The target is a DUF2383 domain-containing protein from Paenibacillus.

Target sequence: MLVFMKANLEKYILFLHELKLESKDSRVRSRFKKVLVEHYQQFQEEMHELKEQHMLKNEDGSFVMRNRAMVPRDVHKLQHELQELLEEKVLIEATGERLPTLQGINQILQQCTLQLEGETADVYDELCEQFEQYTE

Starting nanobody, numbered sequentially along the chain: QWQLVESGGGLVQAGGSLRLSCTASGFVLRNYIMGWYRQTAGNEREWVAFINTDGSTNYADSVKGRFTISRDNAKNTVYLQMNSLKPEDTAVYYCAAYQPFFNYLSWGQGTPVTVSS

The two are predicted to dock like this:
């Protein structure tokens, strides 16, 4: 089972997107990337709903702005619910048709020859920790 | 408690260096765009630098090449290394956490920096 924080989905999607892969591996990467994108789209909808609930609006429906920033109804309530949403986890089951894709991603990560530094190296390490269990 | 605490400000001669720190408690700093702003008396806060969640950085033109923002996720801390300081860099420096979906900023209390000529 893969376990990802919703706040981290975008960085994993971008990392996978930018991998230079031969056609067979590229299809494997695209199959898994689609799973992440679907969860990321749901997360974006949840963030939009949270914004609608917590941020002040003008009568015309536009958001109230102060110093070029939106103004919350209740800062503490916003901060609490935002932190909960950002730290929420997505569970991706390794069952049935998905298992070959996860094994393929593990192979791609193990065979990766990129020179990595900084935040991108952290992203690579985090993905390796999740996928290393999916050996052939 | 949600909190940002700045440190490292002080008095320095022109041409000198300072390193500002901002430590977050009560939230995970990596989930936010972290930035530094500065404010002089009678003026609005001006943006100085920010570091995105993916680690990429942006700087105001007035500080490019002299200031460097960085992040240590393990210490839940963001830094501003300020080199080649000028008297016009004198300000109160504020750490800020920004969530782009909400266009919302949370602020620290600020740390004063004085650059003497």
């Amino acid at each position: 089972m893969l376990v990802f924080m919703k706040a981290n989905l975008e960085k994993y999607i971008l990392f996978l997107h930018e991998l230079k892969l031969e056609s067979k591996d590229s299809r494997v990467r695209s199959r898994f990337k689609k799973v992440l994108v679907e969860h990321y789209q749901q997360f974006q909808e949840e963030m939009h709903e949270l914004k609608e609930q917590h941020m002040l609006k003008n009568e015309d429906g536009s958001f109230v702005m102060r110093n070029r920033a939106m103004v919350p109804r209740d800062v503490h309530k916003l901060q609490h619910e935002l932190q909960e949403l950002l730290e929420e986890k997505v569970l991706i089951e390794a069952t049935g048709e998905r298992l070959p894709t996860l094994q393929g991603i593990n192979q791609i990560l193990q065979q990766c020859t990129l020179q990595l530094e900084g935040e991108t190296a952290d992203v690579y390490d985090e993905l390796c920790e999740q996928f290393e269990q999916y050996t052939e | 408690q949600w909190q940002l605490v700045e440190s490292g400000g002080g008095l320095v001669q022109a041409g000198g260096s300072l390193r500002l720190s901002c430590t977050a408690s009560g939230f995970v700093l990596r989930n936010y765009i972290m930035g530094w702003y500065r404010q002089t008396a009678g003026n609005e806060r001006e943006w100085v630098a920010f570091i995105n969640t993916d680690g990429s950085t942006n700087y105001a033109d007035s500080v490019k090449g002299r200031f460097t923002i960085s992040r240590d996720n393990a210490k839940n801390t963001v830094y501003l290394q300020m080199n080649s300081l000028k008297p016009e860099d004198t300000a109160v420096y504020y750490c800020a956490a920004y969530q782009p979906f909400f266009n919302y900023l949370s602020w620290g209390q600020g740390t004063p920096v004085t650059v003497s000529s």

All structures and outcomes here are computed predictions, untested by experiment.

Problem 1. The binder's framework Ser106 hydrogen-bonds to target Gln79. What does Ser106 to Arg do?

Solution. The variant ranks lower, and the starting design remains the incumbent. No reliable pose emerges, so a poor fit for the positive charge is only a guess.

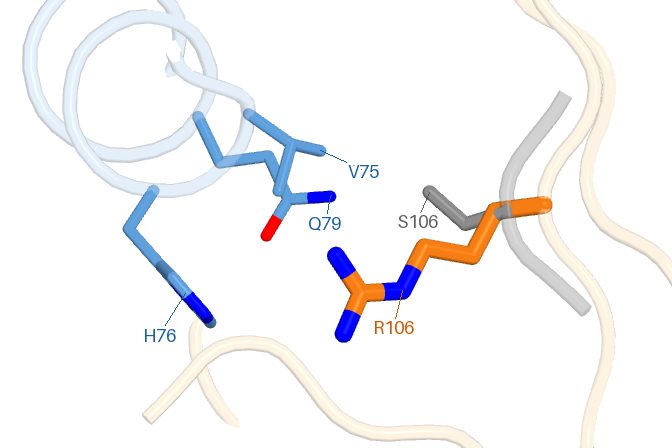
Ser106 to Arg beside target Val75, His76 and Gln79, with the old side chain gray, the new one orange and target residues blue. In every panel, a dashed line is a polar contact in that particular model; the discussion ignores those that don't recur across predictions.

Problem 2. Gly26, in the binder's CDR1, grazes target Gln83. How does Gly26 to Tyr fare?

Solution. The predicted effect is negative. The pose is uncertain, but the loop may need glycine's small size or backbone freedom.

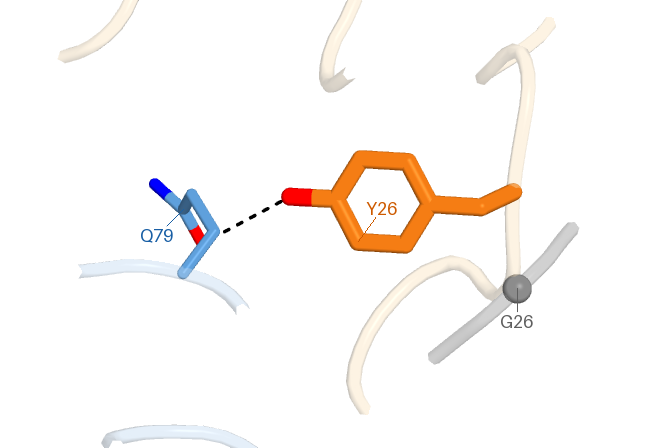
Gly26 to Tyr, with target Gln79.

Problem 3. CDR1 Val28 lightly touches target Glu87. What follows from Val28 to Asn?

Solution. The modelled interface improves, giving a new incumbent. Asn28 also only brushes Glu87, and binder Ser106 loses its hydrogen bond. The contacts do not explain the gain, though an amide may suit an acidic neighbor better than valine does.

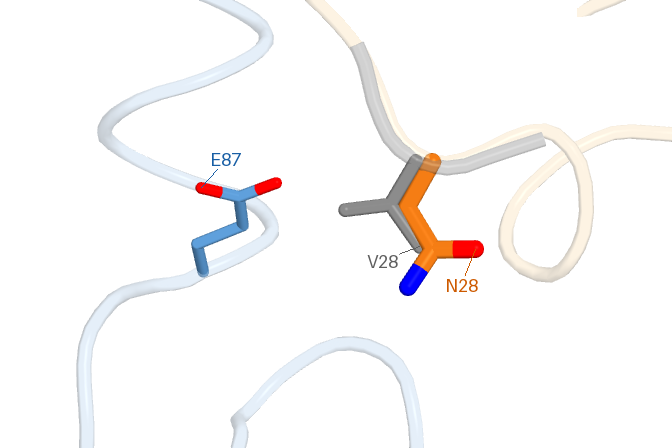
Val28 to Asn, with target Glu87.

Problem 4. CDR1 Asn31 rests against target Ala7. What is the effect of Asn31 to Met?

Solution. Predicted affinity decreases. Methionine reaches target Met5 as well as Ala7, but binder Asn73 loses its hydrogen bond to target Glu119, which may outweigh the added packing.

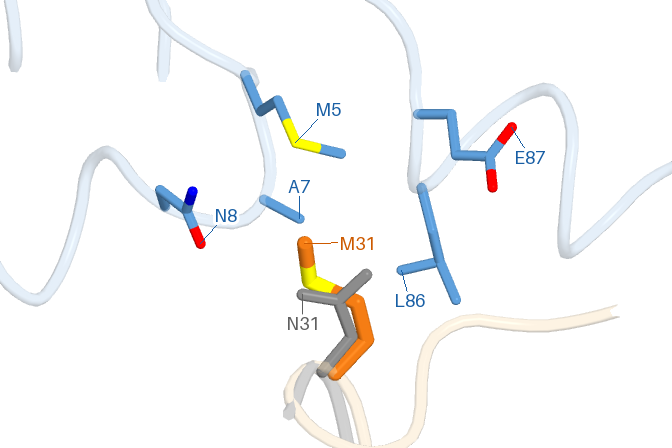
Asn31 to Met, with target Met5, Ala7, Asn8, Leu86 and Glu87.

Problem 5. Phe102, in the binder's CDR3, sits among target Met47, Leu50, Lys51, Met55, Leu78 and Leu82. What does Phe102 to Ile do?

Solution. It ranks far higher and becomes the incumbent. Isoleucine touches the same residues, suggesting that this largely nonpolar pocket fits a compact aliphatic chain better than a ring. CDR1 contacts also shift: Asn28 hydrogen-bonds to target Glu87, Asn31 meets target Leu86, and Gly26 loses a backbone hydrogen bond to target Gln83. Binder Arg30 leaves target Lys11 and Glu126 for a salt bridge with Glu87.

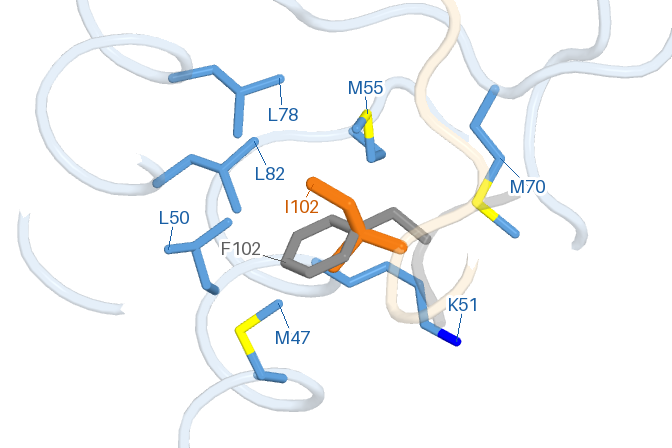
Phe102 to Ile, with target Met47, Leu50, Lys51, Met55, Leu78 and Leu82.

Problem 6. Binder Ile102 now occupies that pocket. How does Ile102 to Tyr compare?

Solution. It is predicted to destabilize the complex greatly, and no dependable pose is found. Tyrosine restores the bulky ring and adds a hydroxyl that is probably costly to bury.

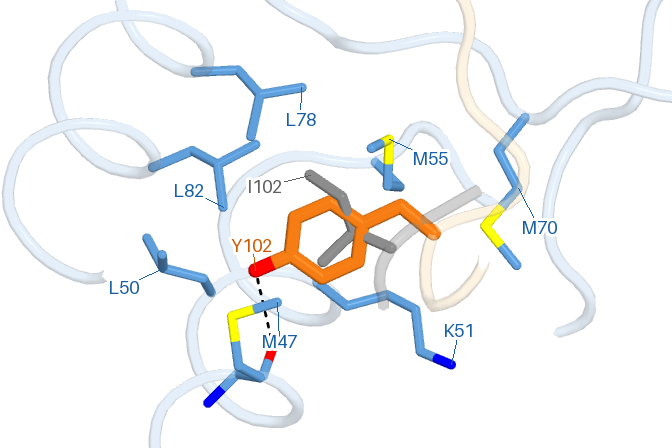
Ile102 to Tyr, with target Met47, Leu50, Met55, Leu78 and Leu82.

Problem 7. CDR3 Gln99 lies against target Leu82 and Leu86. What happens with Gln99 to Ile?

Solution. The modelled interface deteriorates. Isoleucine keeps only Leu82 and, among other shifts, binder Arg30 and Asn31 lose their polar links to target Glu87. The shorter, branched chain may lack glutamine's reach.

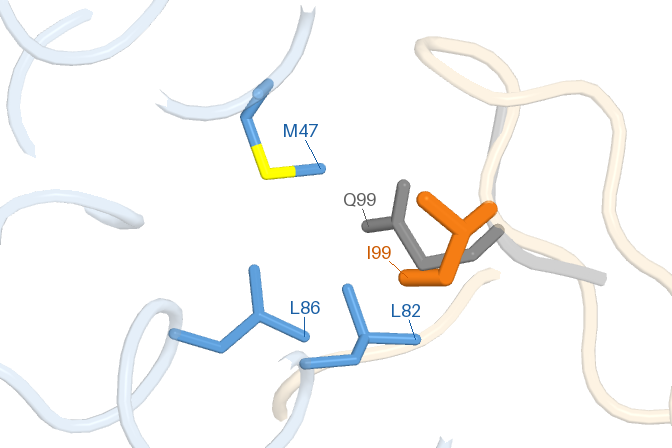
Gln99 to Ile, with target Met47, Leu82 and Leu86.

Problem 8. Binder Ile102 touches target Lys51 along with the pocket's methionines and leucines. What does Ile102 to Glu do?

Solution. Predicted affinity decreases sharply. The binder cannot be placed reliably, but burying a carboxylate probably costs more than any pairing with Lys51 could repay.

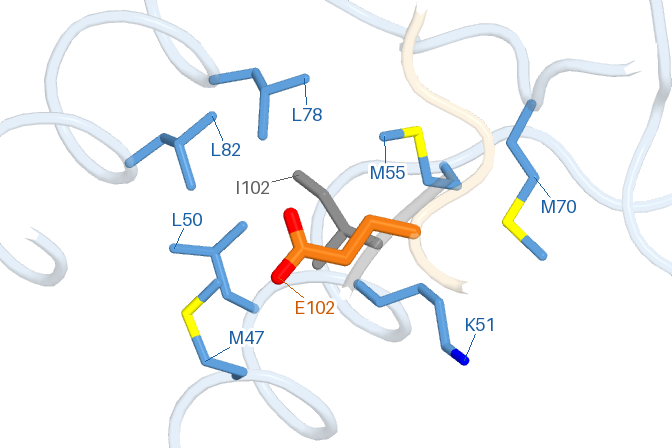
Ile102 to Glu, overlaid on the incumbent's pose, with target Met47, Leu50, Lys51 and Leu78.

Problem 9. In the same pocket, how does the binder substitution Ile102 to Leu fare?

Solution. This isomer ranks lower. It retains target Met47, Leu50, Lys51 and Met55 but misses Leu78 and Leu82, while contacts elsewhere come and go. Those losses need not be the cause, since leucine's branch, farther from the backbone, may simply fit awkwardly.

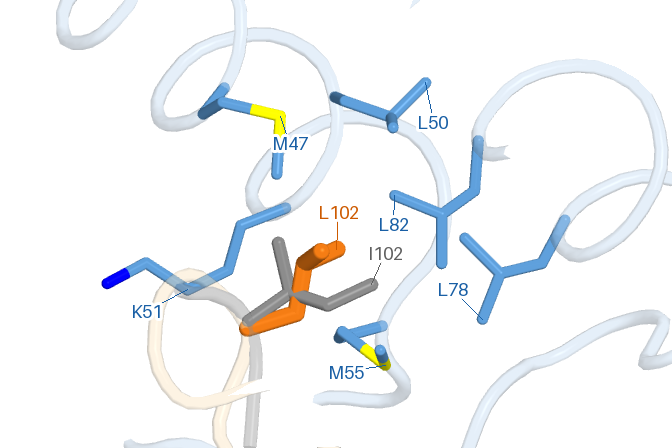
Ile102 to Leu, with target Met47, Leu50, Lys51, Met55, Leu78 and Leu82.

Problem 10. Binder Gln99 contacts target Leu82 and Leu86, while CDR3 Tyr104 lies against target Met55, Pro72, Leu78 and Gln79, hydrogen-bonding to the last. What do Gln99 to His and Tyr104 to Gly do together?

Solution. The predicted effect is strongly negative, with no trustworthy pose. Removing tyrosine's broad contact surface is a plausible cause, but this round cannot separate the substitutions.

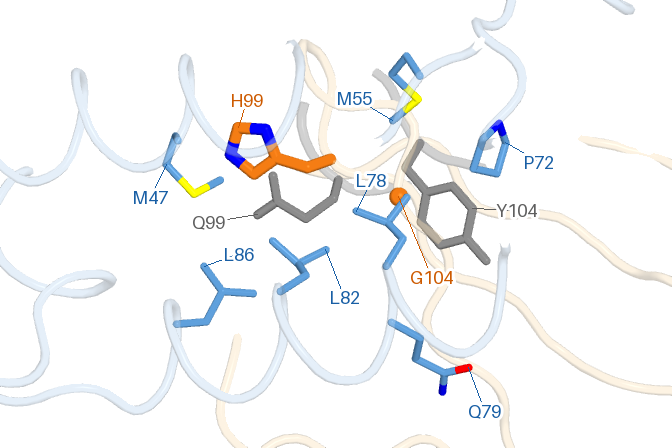
Gln99 to His and Tyr104 to Gly, with target Met55, Pro72, Leu78, Gln79, Leu82 and Leu86.

Problem 11. Binder Asn28 hydrogen-bonds to target Glu87. What comes of Asn28 to Pro?

Solution. The ranking is essentially unchanged, so Asn28 stays. Proline only skims Glu87, and binder Asn103 loses its backbone hydrogen bond with target Met70. New packing, including binder Phe101 against target Ala7 and Leu86, may compensate.

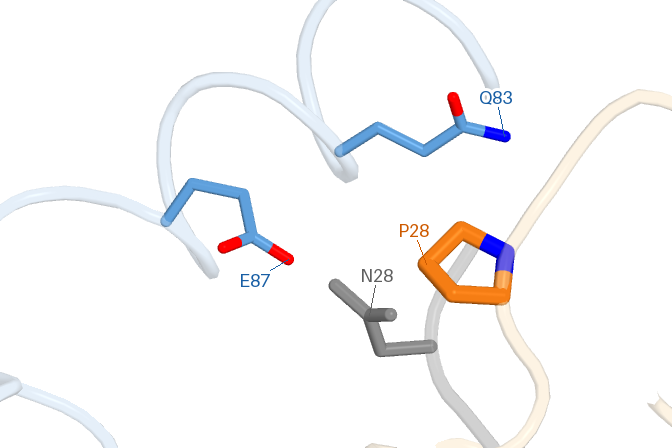
Asn28 to Pro, with target Gln83 and Glu87.

Problem 12. CDR3 Phe101 contacts target Tyr40, Phe43 and Met47, while binder Ser106 now has no lasting partner. How do Phe101 to Met and Ser106 to Tyr fare together?

Solution. The pair is predicted to stabilize the complex, and both join the incumbent. Met101 lies against target Phe43, Gln44 and Met47, and Tyr106 grazes target Gln79. Binder Arg30 and Arg71 gain salt bridges to target Glu126 and Glu119 respectively, while CDR1 loses links to target Leu86 and Glu87. Flexible methionine packing or the new charge pairs may help, but neither substitution can be credited alone.

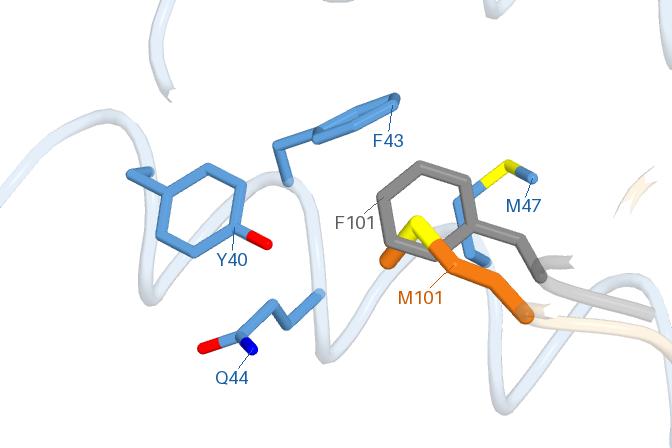
Phe101 to Met, with target Tyr40, Phe43, Gln44 and Met47.

Problem 13. Binder Arg30 forms salt bridges with target Glu119 and Glu126, close to the target's like-charged Lys11. What does Arg30 to Tyr do?

Solution. Predicted affinity decreases. Tyrosine makes only glancing contact with target Met5, and binder Asn73 loses its hydrogen bond to Glu119. The salt bridges seem worth more than relief from Lys11's repulsion.

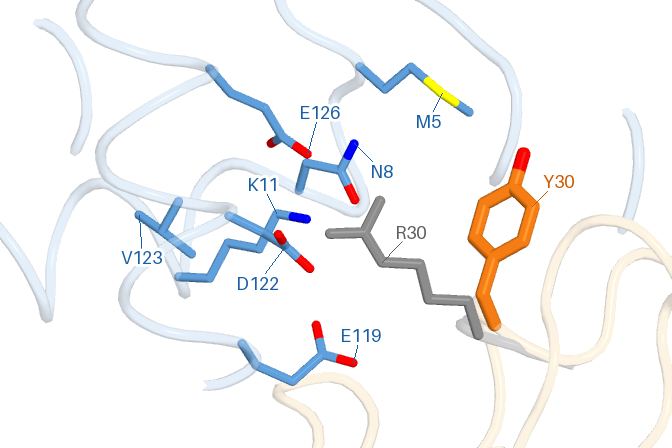
Arg30 to Tyr, with target Met5, Lys11, Glu119 and Glu126.

Problem 14. The backbone of binder Gly26 hydrogen-bonds to target Gln83, and binder Tyr104 still engages target Met55, Pro72, Leu78 and Gln79. What follows from Gly26 to Ala with Tyr104 to Asn?

Solution. The modelled interface deteriorates severely, leaving no reliable pose. Asparagine is probably too small to replace the ring's packing, although the alanine may also contribute.

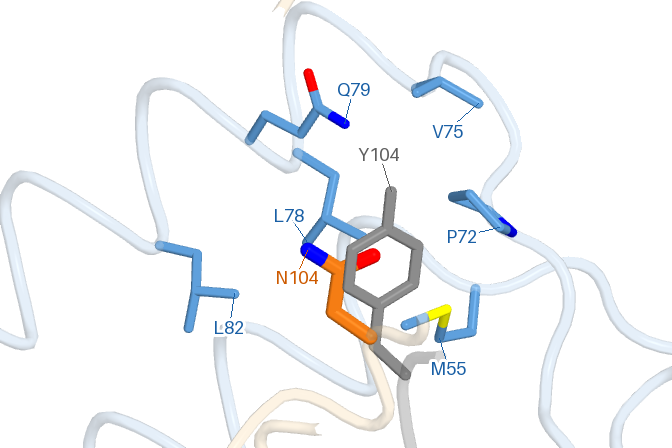
Tyr104 to Asn, overlaid on the incumbent's pose, with target Met55, Pro72, Leu78 and Gln79.

Problem 15. Binder Arg30 still pairs with target Glu119 and Glu126. How does Arg30 to Pro compare?

Solution. The variant ranks lower. Proline makes no persistent target contact, and binder Gln99 loses touch with target Met47. As with tyrosine, the missing positive charge is the likely cost.

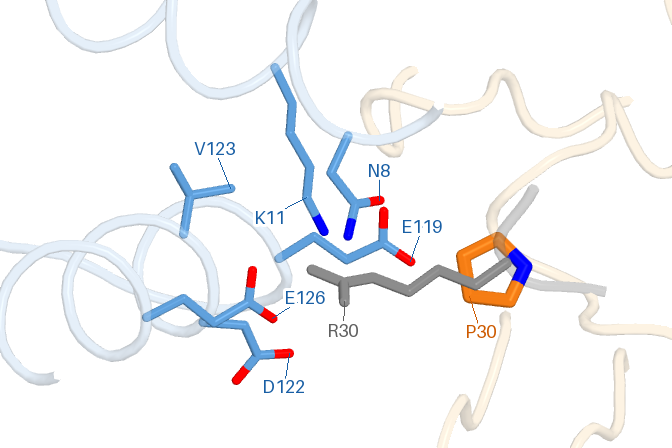
Arg30 to Pro, with target Lys11, Glu119, Asp122 and Glu126.

Problem 16. Binder Ile102 contacts target Met47, Leu50, Lys51, Met55, Leu78 and Leu82. What does Ile102 to Met do?

Solution. The predicted effect is about neutral, and the incumbent stays. Methionine misses Leu78 and Leu82 just as leucine does, so those contacts alone cannot explain the rankings. Its unbranched chain may adapt to the pocket more easily.

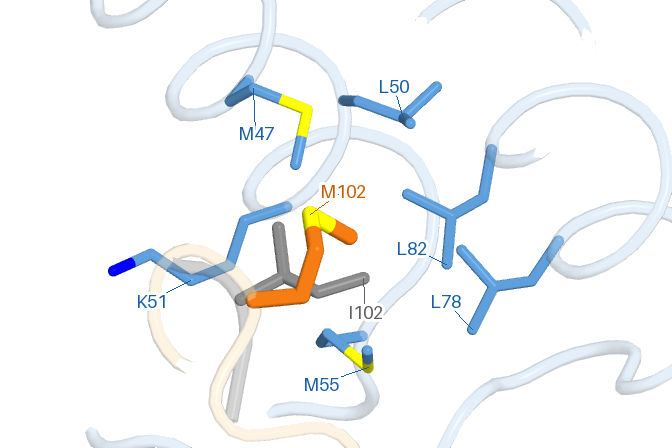
Ile102 to Met, with target Met47, Leu50, Lys51, Met55, Leu78 and Leu82.

The best design comes from round 12 and carries Val28 to Asn, Phe101 to Met, Phe102 to Ile and Ser106 to Tyr. It ranks far higher than the start, with a confidently predicted interface.

Final sequence: QWQLVESGGGLVQAGGSLRLSCTASGFNLRNYIMGWYRQTAGNEREWVAFINTDGSTNYADSVKGRFTISRDNAKNTVYLQMNSLKPEDTAVYYCAAYQPMINYLYWGQGTPVTVSS

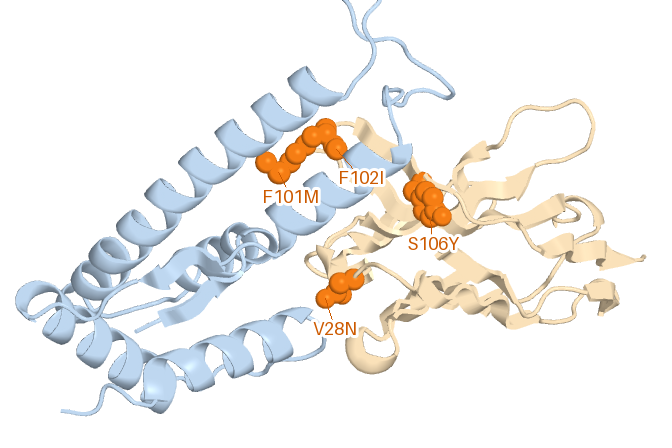
The final complex, with the target pale blue, the binder pale orange and side chains that differ from the start as orange spheres.

The predictions favor a binder whose CDR3 covers the target's nonpolar surface around Met47, Met55, Leu78 and Leu82. Binder position 102 does best with isoleucine or methionine, less well with leucine, and far worse with phenylalanine, tyrosine or glutamate. Glutamine is preferred to isoleucine at 99. Tyr104, with its ring and hydrogen bond, appears worth keeping, as do Met101 and Tyr106, although all three are judged only through paired substitutions.

In CDR1, the predictions favor arginine at 30, facing target Glu119 and Glu126, along with glycine at 26, asparagine at 31, and asparagine or proline at 28. They argue against removing the charge at binder position 30, adding bulk at 26 or 31, shrinking 104, or placing arginine at 106.